The target is CsgF from Flavobacteriales, a component of the machinery that assembles and transports curli fibers. Its binding site combines helical surfaces and neighboring loops with a strand carrying adjacent tyrosines.

Target sequence: MKTSGIIVFLLTVSFFSAQNIKIQIADLPKDRVEGYNQSFFCLVGALKKSDKNQASRLISDQLKADNSDLLIQNLSGGISFERKMKMHQTGTIEIDGVMYPAVQYKYEADSSVSPTDIITVVFQNDGKIKKIIPYYSK

Starting minibinder, 89 residues: MPEIKFRVKKGEKVEEAKSLDELEELVKKAIGEDAEAEAFRGGNRYLLPLNEKYIKEAKALLALFSKMKKKGKPTLEEIFRAMVNFLFQ

The two are predicted to dock like this:
């Protein structure tokens, strides 16, 4: 702790940022949403088949650079492939002062008003996945 | 609510933890060993960094978040969700 104060501060800021990401619910252009959904469900298909190369092509270079092998393994472990997912809500998320499109996905069989297993996906303009938030927190 | 478990596995030997403090102790014992740290929520499985620093920082950050939100202690669900979300940064 004492010997790594700068490193501890940077990790603390990162955990704080991950906890405070909030979606601003909004309609997005239909053609954009179709592309975003295609990107996410192609990623799910690639993960189900253990196709790391295709999965890597669907995520942003930034996300790949940070820890791609562990990330892809944990994405696969965090998705119930036997349960069908569908789009739940769309909106925007601010990351480092920049607004990005985001889509929330839920399992189709979850009929609750406030599903707890919502996967929130942040996209770039080119349709690649910038960030995945497995457990959205209001 | 889905059941939350943490485990540290070394070969066929499995030790479970039901708290972040217990997980930290298991991780300390396993550093330098051929072992895996895991978190489960229902049918979902996540590999955690086998890293004492990661666990300590998660505890510190969640205590800070609980204080800022005036909730008192974070629940196991809140701890789990923050730890997993951080893995996807």
């Amino acid at each position: 702790m004492k010997t790594s104060g700068i490193i501890v501060f940077l990790l603390t800021v990162s955990f704080f940022s991950a906890q405070n990401i909030k979606i601003q619910i909004a309609d997005l252009p239909k053609d954009r949403v179709e592309g975003y959904n295609q990107s996410f469900f192609c990623l799910v298909g690639a993960l189900k088949k253990s196709d790391k190369n295709q999965a890597s092509r669907l995520i942003s270079d930034q996300l790949k650079a940070d820890n791609s092998d562990l990330l892809i393994q944990n994405l696969s472990g965090g998705i119930s492939f036997e349960r069908k997912m569908k789009m739940h809500q769309t909106g925007t998320i601010e990351i480092d002062g920049v607004m990005y499109p985001a889509v929330q996905y839920k399992y189709e069989a979850d009929s609750s008003v406030s599903p707890t297993d919502i996967i929130t996906v942040v996209f770039q303009n080119d349709g690649k996945i910038k960030k995945i938030i497995p457990y959205y927190s209001k | 609510m889905p059941e939350i478990k943490f485990r540290v596995k070394k070969g066929e030997k499995v030790e479970e933890a039901k708290s972040l403090d217990e997980l930290e102790e298991l991780v300390k014992k396993a550093i330098g060993e051929d072992a895996e740290a895991e978190a489960f929520r229902g049918g979902n499985r996540y590999l955690l960094p086998l890293n004492e620093k990661y666990i300590k920082e998660a505890k510190a950050l969640l205590a800070l978040f609980s204080k800022m939100k005036k909730k008192g202690k974070p629940t196991l669900e809140e701890i789990f969700r923050a730890m997993v979300n951080f893995l996807f940064q």

All structures and effects described here come from computation, not experiment. At the start, the binder's fourth strand makes backbone hydrogen bonds to target Asn74 and Gly77, while its third helix lies against target Pro134 and Tyr135. Each round alters the best design so far, called the parent sequence, and is judged against it.

## Round 1: Glutamine at 85

Binder Asn85 changes to Gln, and this form is predicted to perform far worse against the target than the parent sequence. Asn85, in the third helix, rests on target Tyr135 and hydrogen-bonds to its backbone. Glutamine's extra methylene may misplace the amide in this setting, though the variant yields no reliable pose to check.

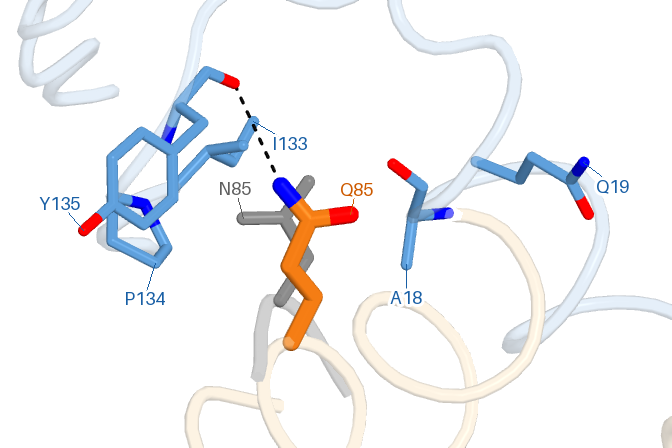
Binder Asn85 to Gln near target Pro134 and Tyr135, with the old side chain gray, the new one orange and target residues blue. Throughout, dashed lines are the polar contacts of just the one model drawn; the text follows the consensus of the predictions, so the two can differ.

## Round 2: Aspartate at 85

Asn85 to Asp in the binder is computed to strongly disfavor binding. Aspartate keeps asparagine's size but adds a charge and cannot donate a side-chain hydrogen bond, which may suit the backbone of target Tyr135 poorly. The variant's placement is uncertain.

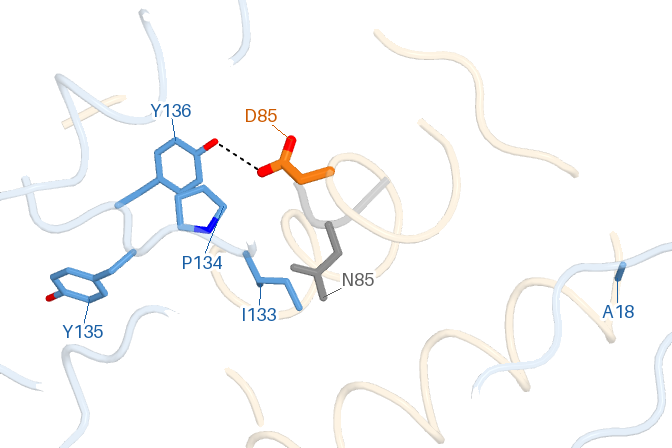
Binder Asn85 to Asp beside target Pro134, Tyr135 and Tyr136.

## Round 3: Positions 46, 69, 84 and 89

Should the binder adopt Tyr46 to Arg, Lys69 to Gln, Val84 to Ile and Gln89 to Leu, the target is expected to be held far more weakly. Binder Tyr46 and Val84 both touch target Tyr135 in the parent sequence, so losing a ring or adding bulk there could spoil the fit. No dependable complex emerges, and no single change can be blamed.

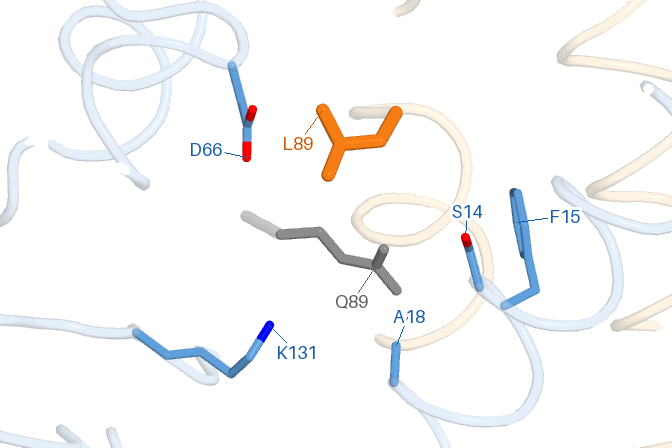
Binder Gln89 to Leu, laid onto the earlier pose, near target Ser14, Phe15 and Ala18.

## Round 4: Positions 37, 47 and 85

Swap in Ala37 to Val, Leu47 to Ile and Asn85 to Gln, and the design ends up a far stronger predicted binder. All three changes are carried forward.

Binder Ile47 keeps leucine's packing against target Leu70 and Gln73 and its backbone bond to target Asn74. Binder Val37 has no lasting target contact, and Gln85 only grazes target Gln19. The pose shifts: binder Pro49 and Tyr54 reach target Leu70, and binder Asn44 takes over from Tyr46 in hydrogen-bonding to target Tyr135.

Positions 37 and 47 lie in strands, which β-branched side chains like valine and isoleucine may stabilize. Since Gln85 alone is harmful, the gain presumably needs at least one of its companions.

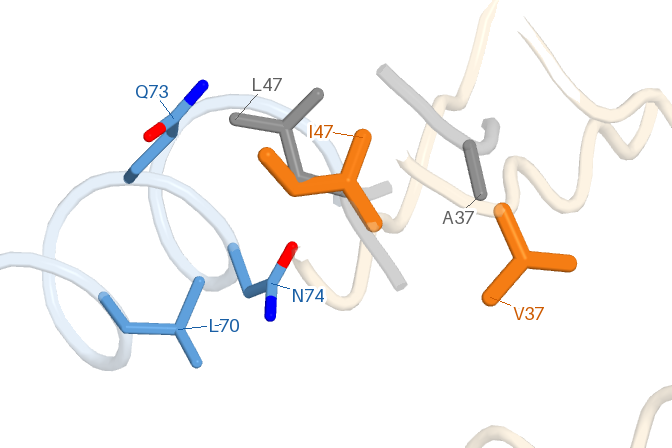
Binder Leu47 to Ile and Ala37 to Val, with target Leu70, Gln73 and Asn74.

## Round 5: Positions 45, 47, 86 and 87

With Arg45 to Ser, Ile47 to Lys, Phe86 to Tyr and Leu87 to Ile, the binder is modelled as performing much worse than the parent sequence. The strand's backbone bonds survive, but binder Lys47 loses isoleucine's contact with target Leu70. A charged side chain is a poor partner for leucine, making this a plausible, unisolated cause.

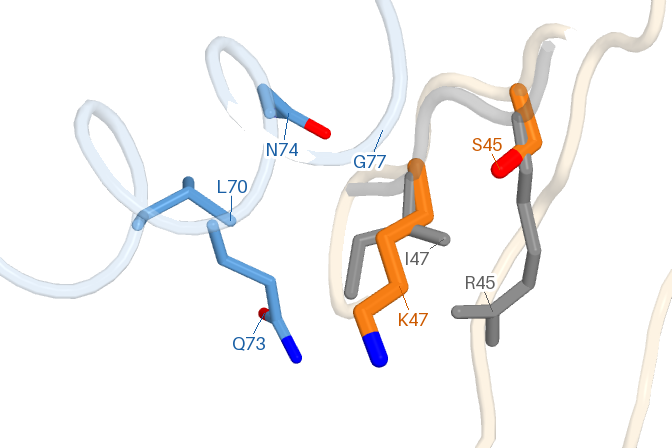
Binder Ile47 to Lys and Arg45 to Ser, with target Leu70, Gln73, Asn74 and Gly77.

## Round 6: Positions 49, 54 and 86

Pro49 to Ile, Tyr54 to Ser and Phe86 to Leu in the binder heavily disfavor predicted binding. Binder Pro49 and Tyr54 both cover target Leu70, and serine is probably too small to stand in for the ring. This remains an inference, as the variant cannot be placed reliably.

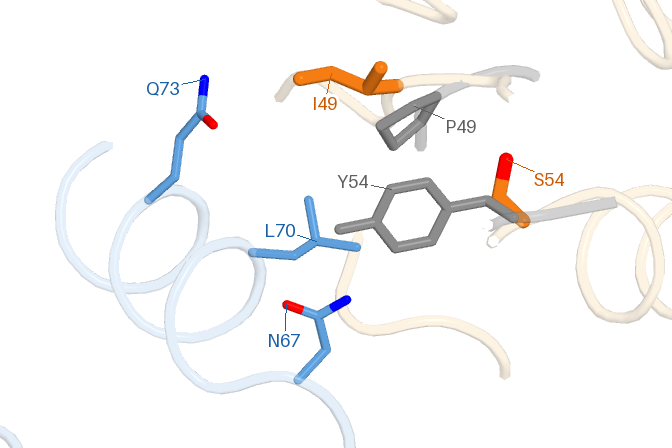
Binder Pro49 to Ile and Tyr54 to Ser, laid onto the earlier pose, near target Asn67, Leu70 and Gln73.

## Round 7: Positions 53, 64, 80 and 88

If the binder takes Lys53 to Leu, Leu64 to Ile, Phe80 to Trp and Phe88 to Trp, its computed hold on the target becomes far weaker. In the parent sequence, Phe80 meets target Tyr135, and binder Phe88 nestles among target Leu71, Asn74, Leu75 and Pro134. Tryptophan may be too bulky at either spot, but there is no trustworthy pose to confirm it.

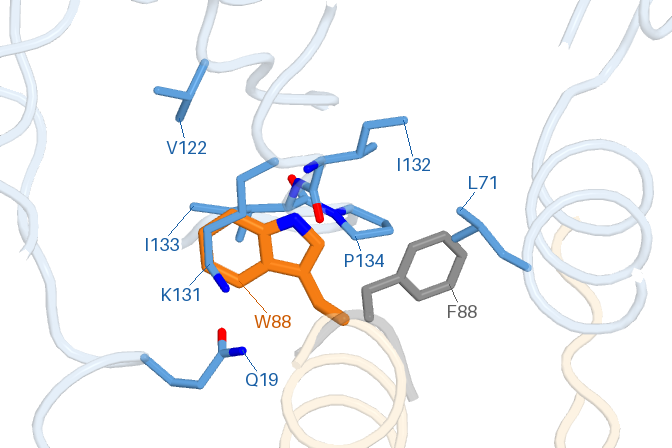
Binder Phe88 to Trp, laid onto the earlier pose, near target Leu71, Ile132 and Pro134.

## Round 8: Positions 54, 60, 80 and 87

Introduce Tyr54 to Gln, Ala60 to His, Phe80 to Val and Leu87 to Asp, and the binder is expected to end up much weaker. The changes remove rings that touch target Leu70 and Tyr135 and put a charge near target Asn74. Any of these could matter, and the binding geometry is left unresolved.

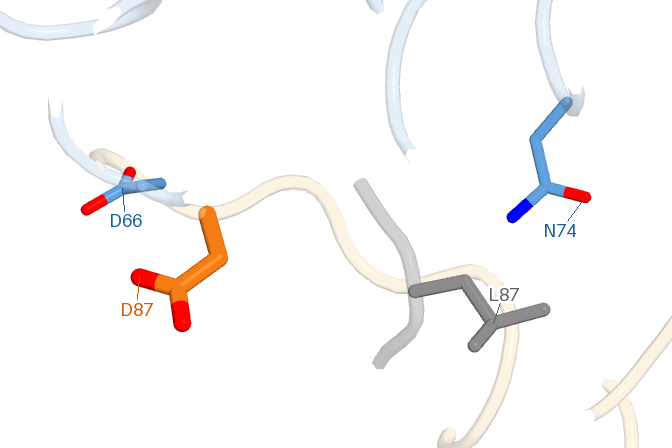
Binder Leu87 to Asp, laid onto the earlier pose, with target Asp66 and Asn74.

## Round 9: Positions 41, 46 and 88

The binder carrying Arg41 to Gln, Tyr46 to Phe and Phe88 to Tyr is predicted to fare far worse than the parent sequence. Glutamine cannot keep the salt bridge from binder Arg41 to target Asp117, and binder Tyr88 would bring a hydroxyl into largely nonpolar surroundings. Either could explain why no convincing complex forms.

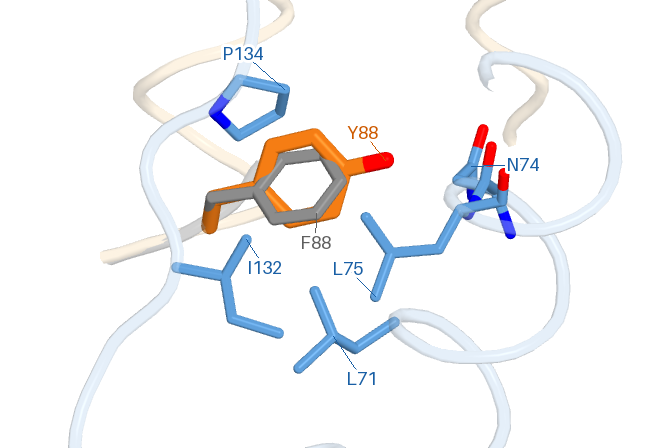
Binder Phe88 to Tyr among target Leu71, Asn74, Leu75 and Pro134.

## Round 10: Glutamate at 1

Met1 to Glu in the binder has an essentially neutral influence on computed binding. Neither side chain engages the target steadily, and a new contact between binder Gln85 and target Gln19 brings no evident benefit. The parent sequence stays.

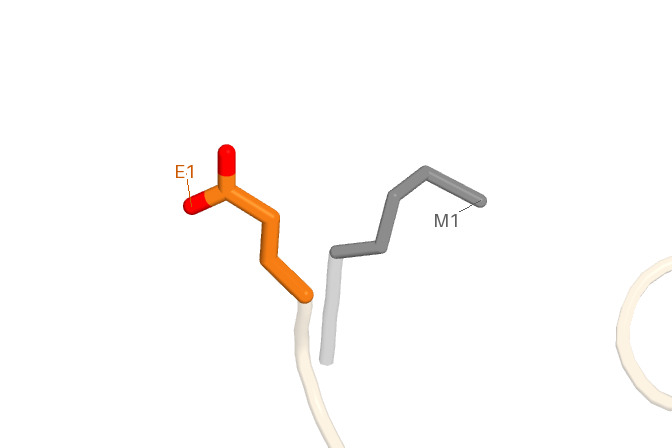
Binder Met1 to Glu, with no target residue near enough to draw.

## Round 11: Phenylalanine at 54

Should binder Tyr54 to Phe be adopted, the target is predicted to be held much more weakly. Only a hydroxyl is removed, yet the pose shifts and this loop residue leaves target Leu70. The hydroxyl may help position the loop, although the contacts do not show how.

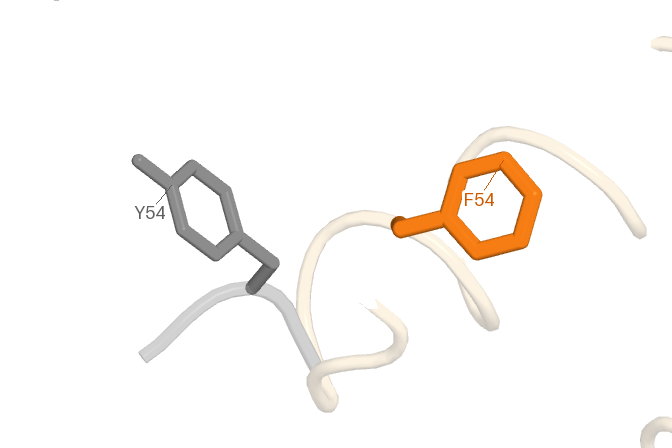
Binder Tyr54 to Phe, with the old binder laid onto the new pose and no target residue close enough to draw.

## Round 12: Asparagine at 88

Swap in Phe88 to Asn and the modelled binder ends up far weaker. A small polar amide replaces the ring that lies against target Leu71, Leu75 and Pro134, and no credible pose remains. This isolated change suggests that binder Phe88 is a hydrophobic anchor.

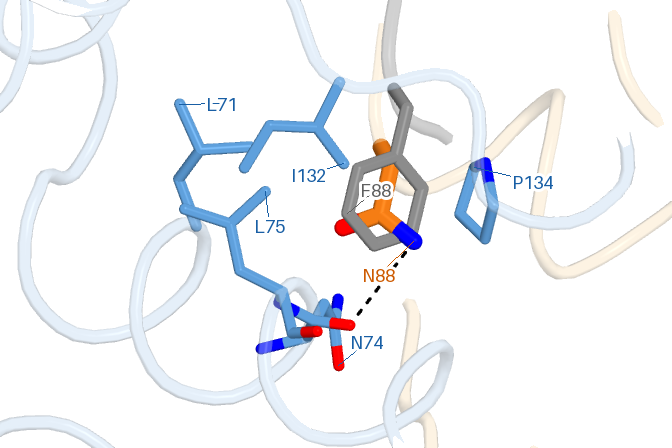
Binder Phe88 to Asn among target Leu71, Asn74, Leu75 and Pro134.

## Round 13: Positions 1, 44, 67 and 81

With Met1 to Glu, Asn44 to Lys, Lys67 to Gln and Arg81 to Gln, the binder is predicted to perform better than the parent sequence. All four changes are kept.

Binder Lys44 gives up asparagine's hydrogen bond to target Tyr135 and forms a salt bridge with target Asp117, which binder Arg41 releases. Binder Gln81 leans on target Tyr135 and bonds to the backbone of target Tyr136, one residue along from arginine's partner. In the shifted pose, binder Arg41, Tyr46 and Phe80 also engage target Tyr136.

Binder positions 1 and 67 make no steady contact, and Glu1 alone is neutral. That points toward Lys44 or Gln81, though neither is isolated.

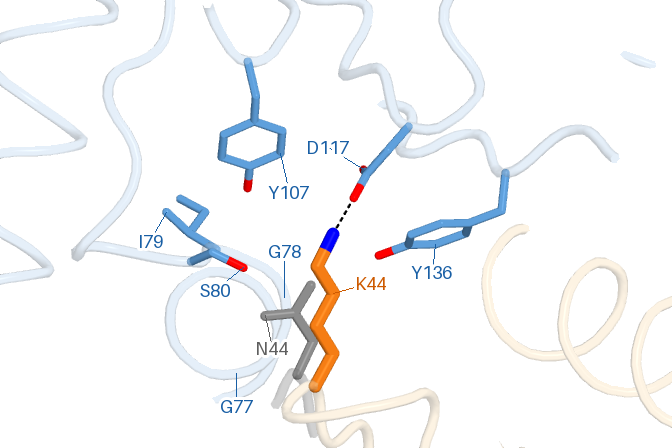
Binder Asn44 to Lys with target Gly78, Asp117 and Tyr136.

## Round 14: Methionine at 85

Gln85 to Met in the binder has about no influence on predicted binding and is not kept. Glutamine only brushes target Val13 and Asn20, whereas methionine settles against target Ile133. The added nonpolar contact brings no clear gain, suggesting that this position contributes little in the current pose.

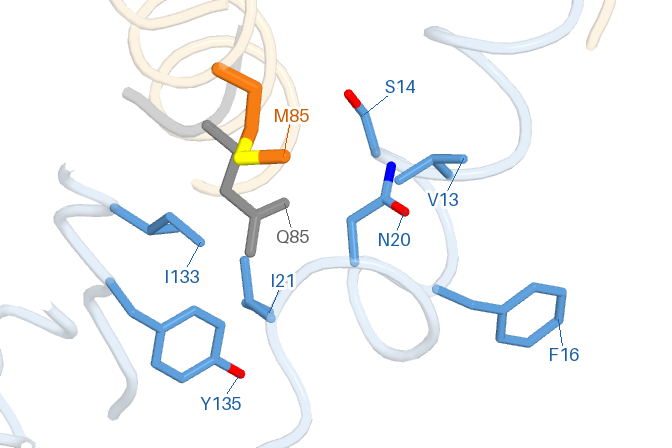
Binder Gln85 to Met near target Val13, Asn20 and Ile133.

## Round 15: Aspartate at 43

If binder Gly43 to Asp is adopted, the target is expected to be held more tightly, and the change joins the parent sequence. Glycine hardly reaches target Gly77, while aspartate hydrogen-bonds to target Ser80, and neighboring binder Lys44 gains contact with target Ile79. These additions apparently outweigh any repulsion from nearby target Glu82.

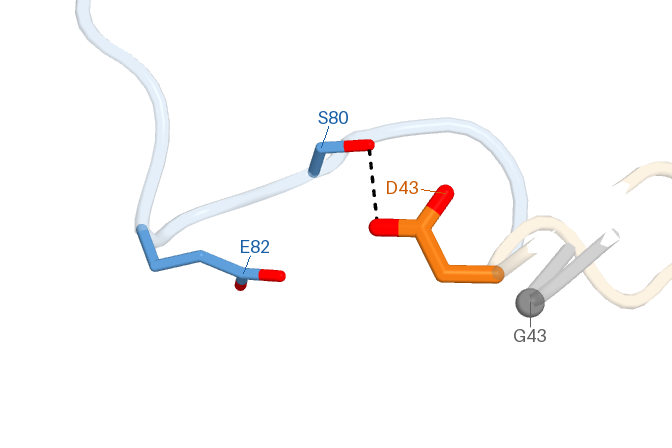
Binder Gly43 to Asp beside target Ser80 and Glu82.

## Round 16: Positions 41, 44, 81 and 88

Bring in Arg41 to Tyr, Lys44 to Asn, Gln81 to Arg and Phe88 to Pro, and the binder comes out far weaker in the prediction. The pose moves, and binder residues 41 and 81 largely let go of target Tyr136. Binder Asn44 lacks the salt bridge to target Asp117 and bonds to target Ser80 in place of binder Asp43. Binder Pro88 trades the ring's nonpolar pocket for target Leu70 and may distort its own helix. These losses cannot be weighed separately.

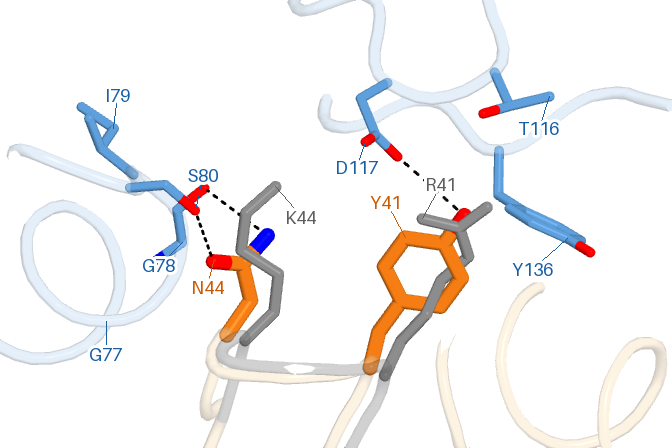
Binder Lys44 to Asn and Arg41 to Tyr, with target Ser80, Asp117 and Tyr136.

## Round 17: Positions 46, 47, 77 and 89

The binder with Tyr46 to Met, Ile47 to Leu, Glu77 to Val and Gln89 to Asn is computed to perform much worse than the parent sequence. Methionine loses tyrosine's packing on target Gly78 and Tyr136 and its hydrogen bond to the latter. Binder Leu47 slips off target Leu70, and the shorter binder Asn89 leaves target Thr12 and Phe16. Thinner packing across the site is the likely cost.

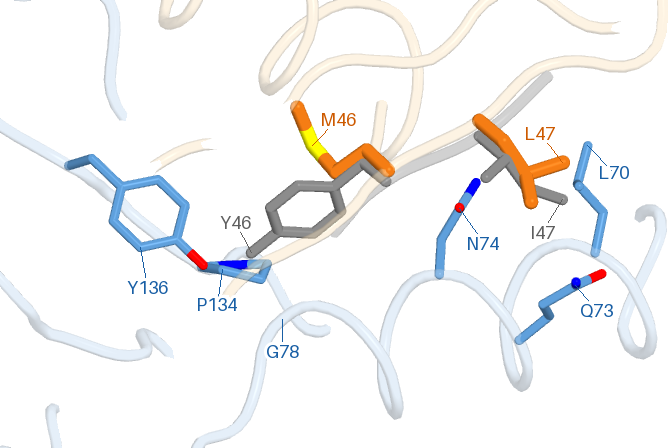
Binder Ile47 to Leu and Tyr46 to Met, with target Leu70, Asn74, Gly78 and Tyr136.

## Round 18: Positions 43, 46 and 49

Asp43 to Glu, Tyr46 to Leu and Pro49 to Ile in the binder strongly disfavor modelled binding. As the pose shifts, the longer glutamate misses target Ser80, leucine retains only target Asn74, and isoleucine loses proline's contact with target Leu70. Shape and reach seem to matter even where charge or nonpolar character is preserved, though the changes are not tested separately.

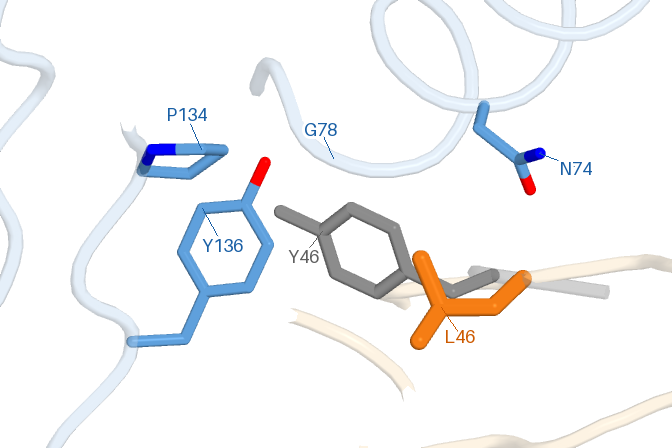
Binder Tyr46 to Leu with target Asn74, Gly78 and Tyr136.

## The best design

The round 15 design is the best overall, with a confidently modelled interface and far better predicted binding than the start. It carries Met1 to Glu, Ala37 to Val, Gly43 to Asp, Asn44 to Lys, Leu47 to Ile, Lys67 to Gln, Arg81 to Gln and Asn85 to Gln.

Final sequence: EPEIKFRVKKGEKVEEAKSLDELEELVKKAIGEDAEVEAFRGDKRYILPLNEKYIKEAKALLALFSQMKKKGKPTLEEIFQAMVQFLFQ

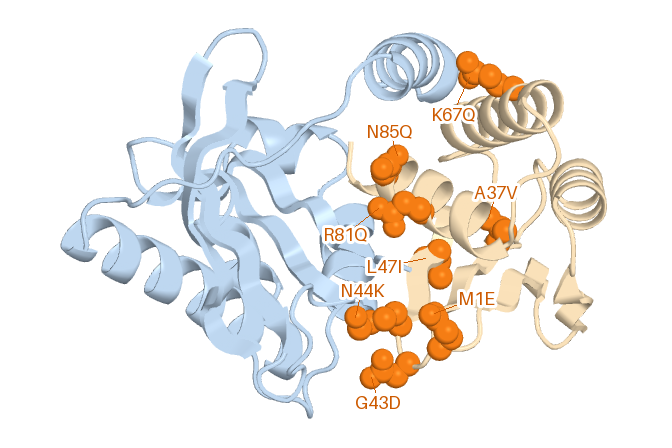
The whole final complex, with the target pale blue, the binder pale orange and side chains that differ from the start as orange spheres.

## What this target wants

The predictions favor a binder strand whose backbone bonds to target Asn74 and Gly77, with binder Ile47, Pro49 and Tyr54 covering target Leu70. They also favor phenylalanine at binder position 88, against target Leu71, Leu75 and Pro134. Around target Tyr136, the preferred binder residues are aromatic Tyr46 and Phe80, compact Val84, and polar Arg41 and Gln81. At the polar edge, a short acceptor at binder position 43 suits target Ser80, and lysine at 44 suits target Asp117.

The clearest changes to avoid are binder Phe88 to Asn and Tyr54 to Phe, each predicted to be very costly alone. Replacing binder Arg41, Tyr46, Pro49 or Phe80, or placing a charge at 47, also looks unfavorable, but only from grouped changes. Binder position 85 depends on context: the predictions prefer asparagine in the starting pose, yet accept glutamine or methionine once the interface has rearranged.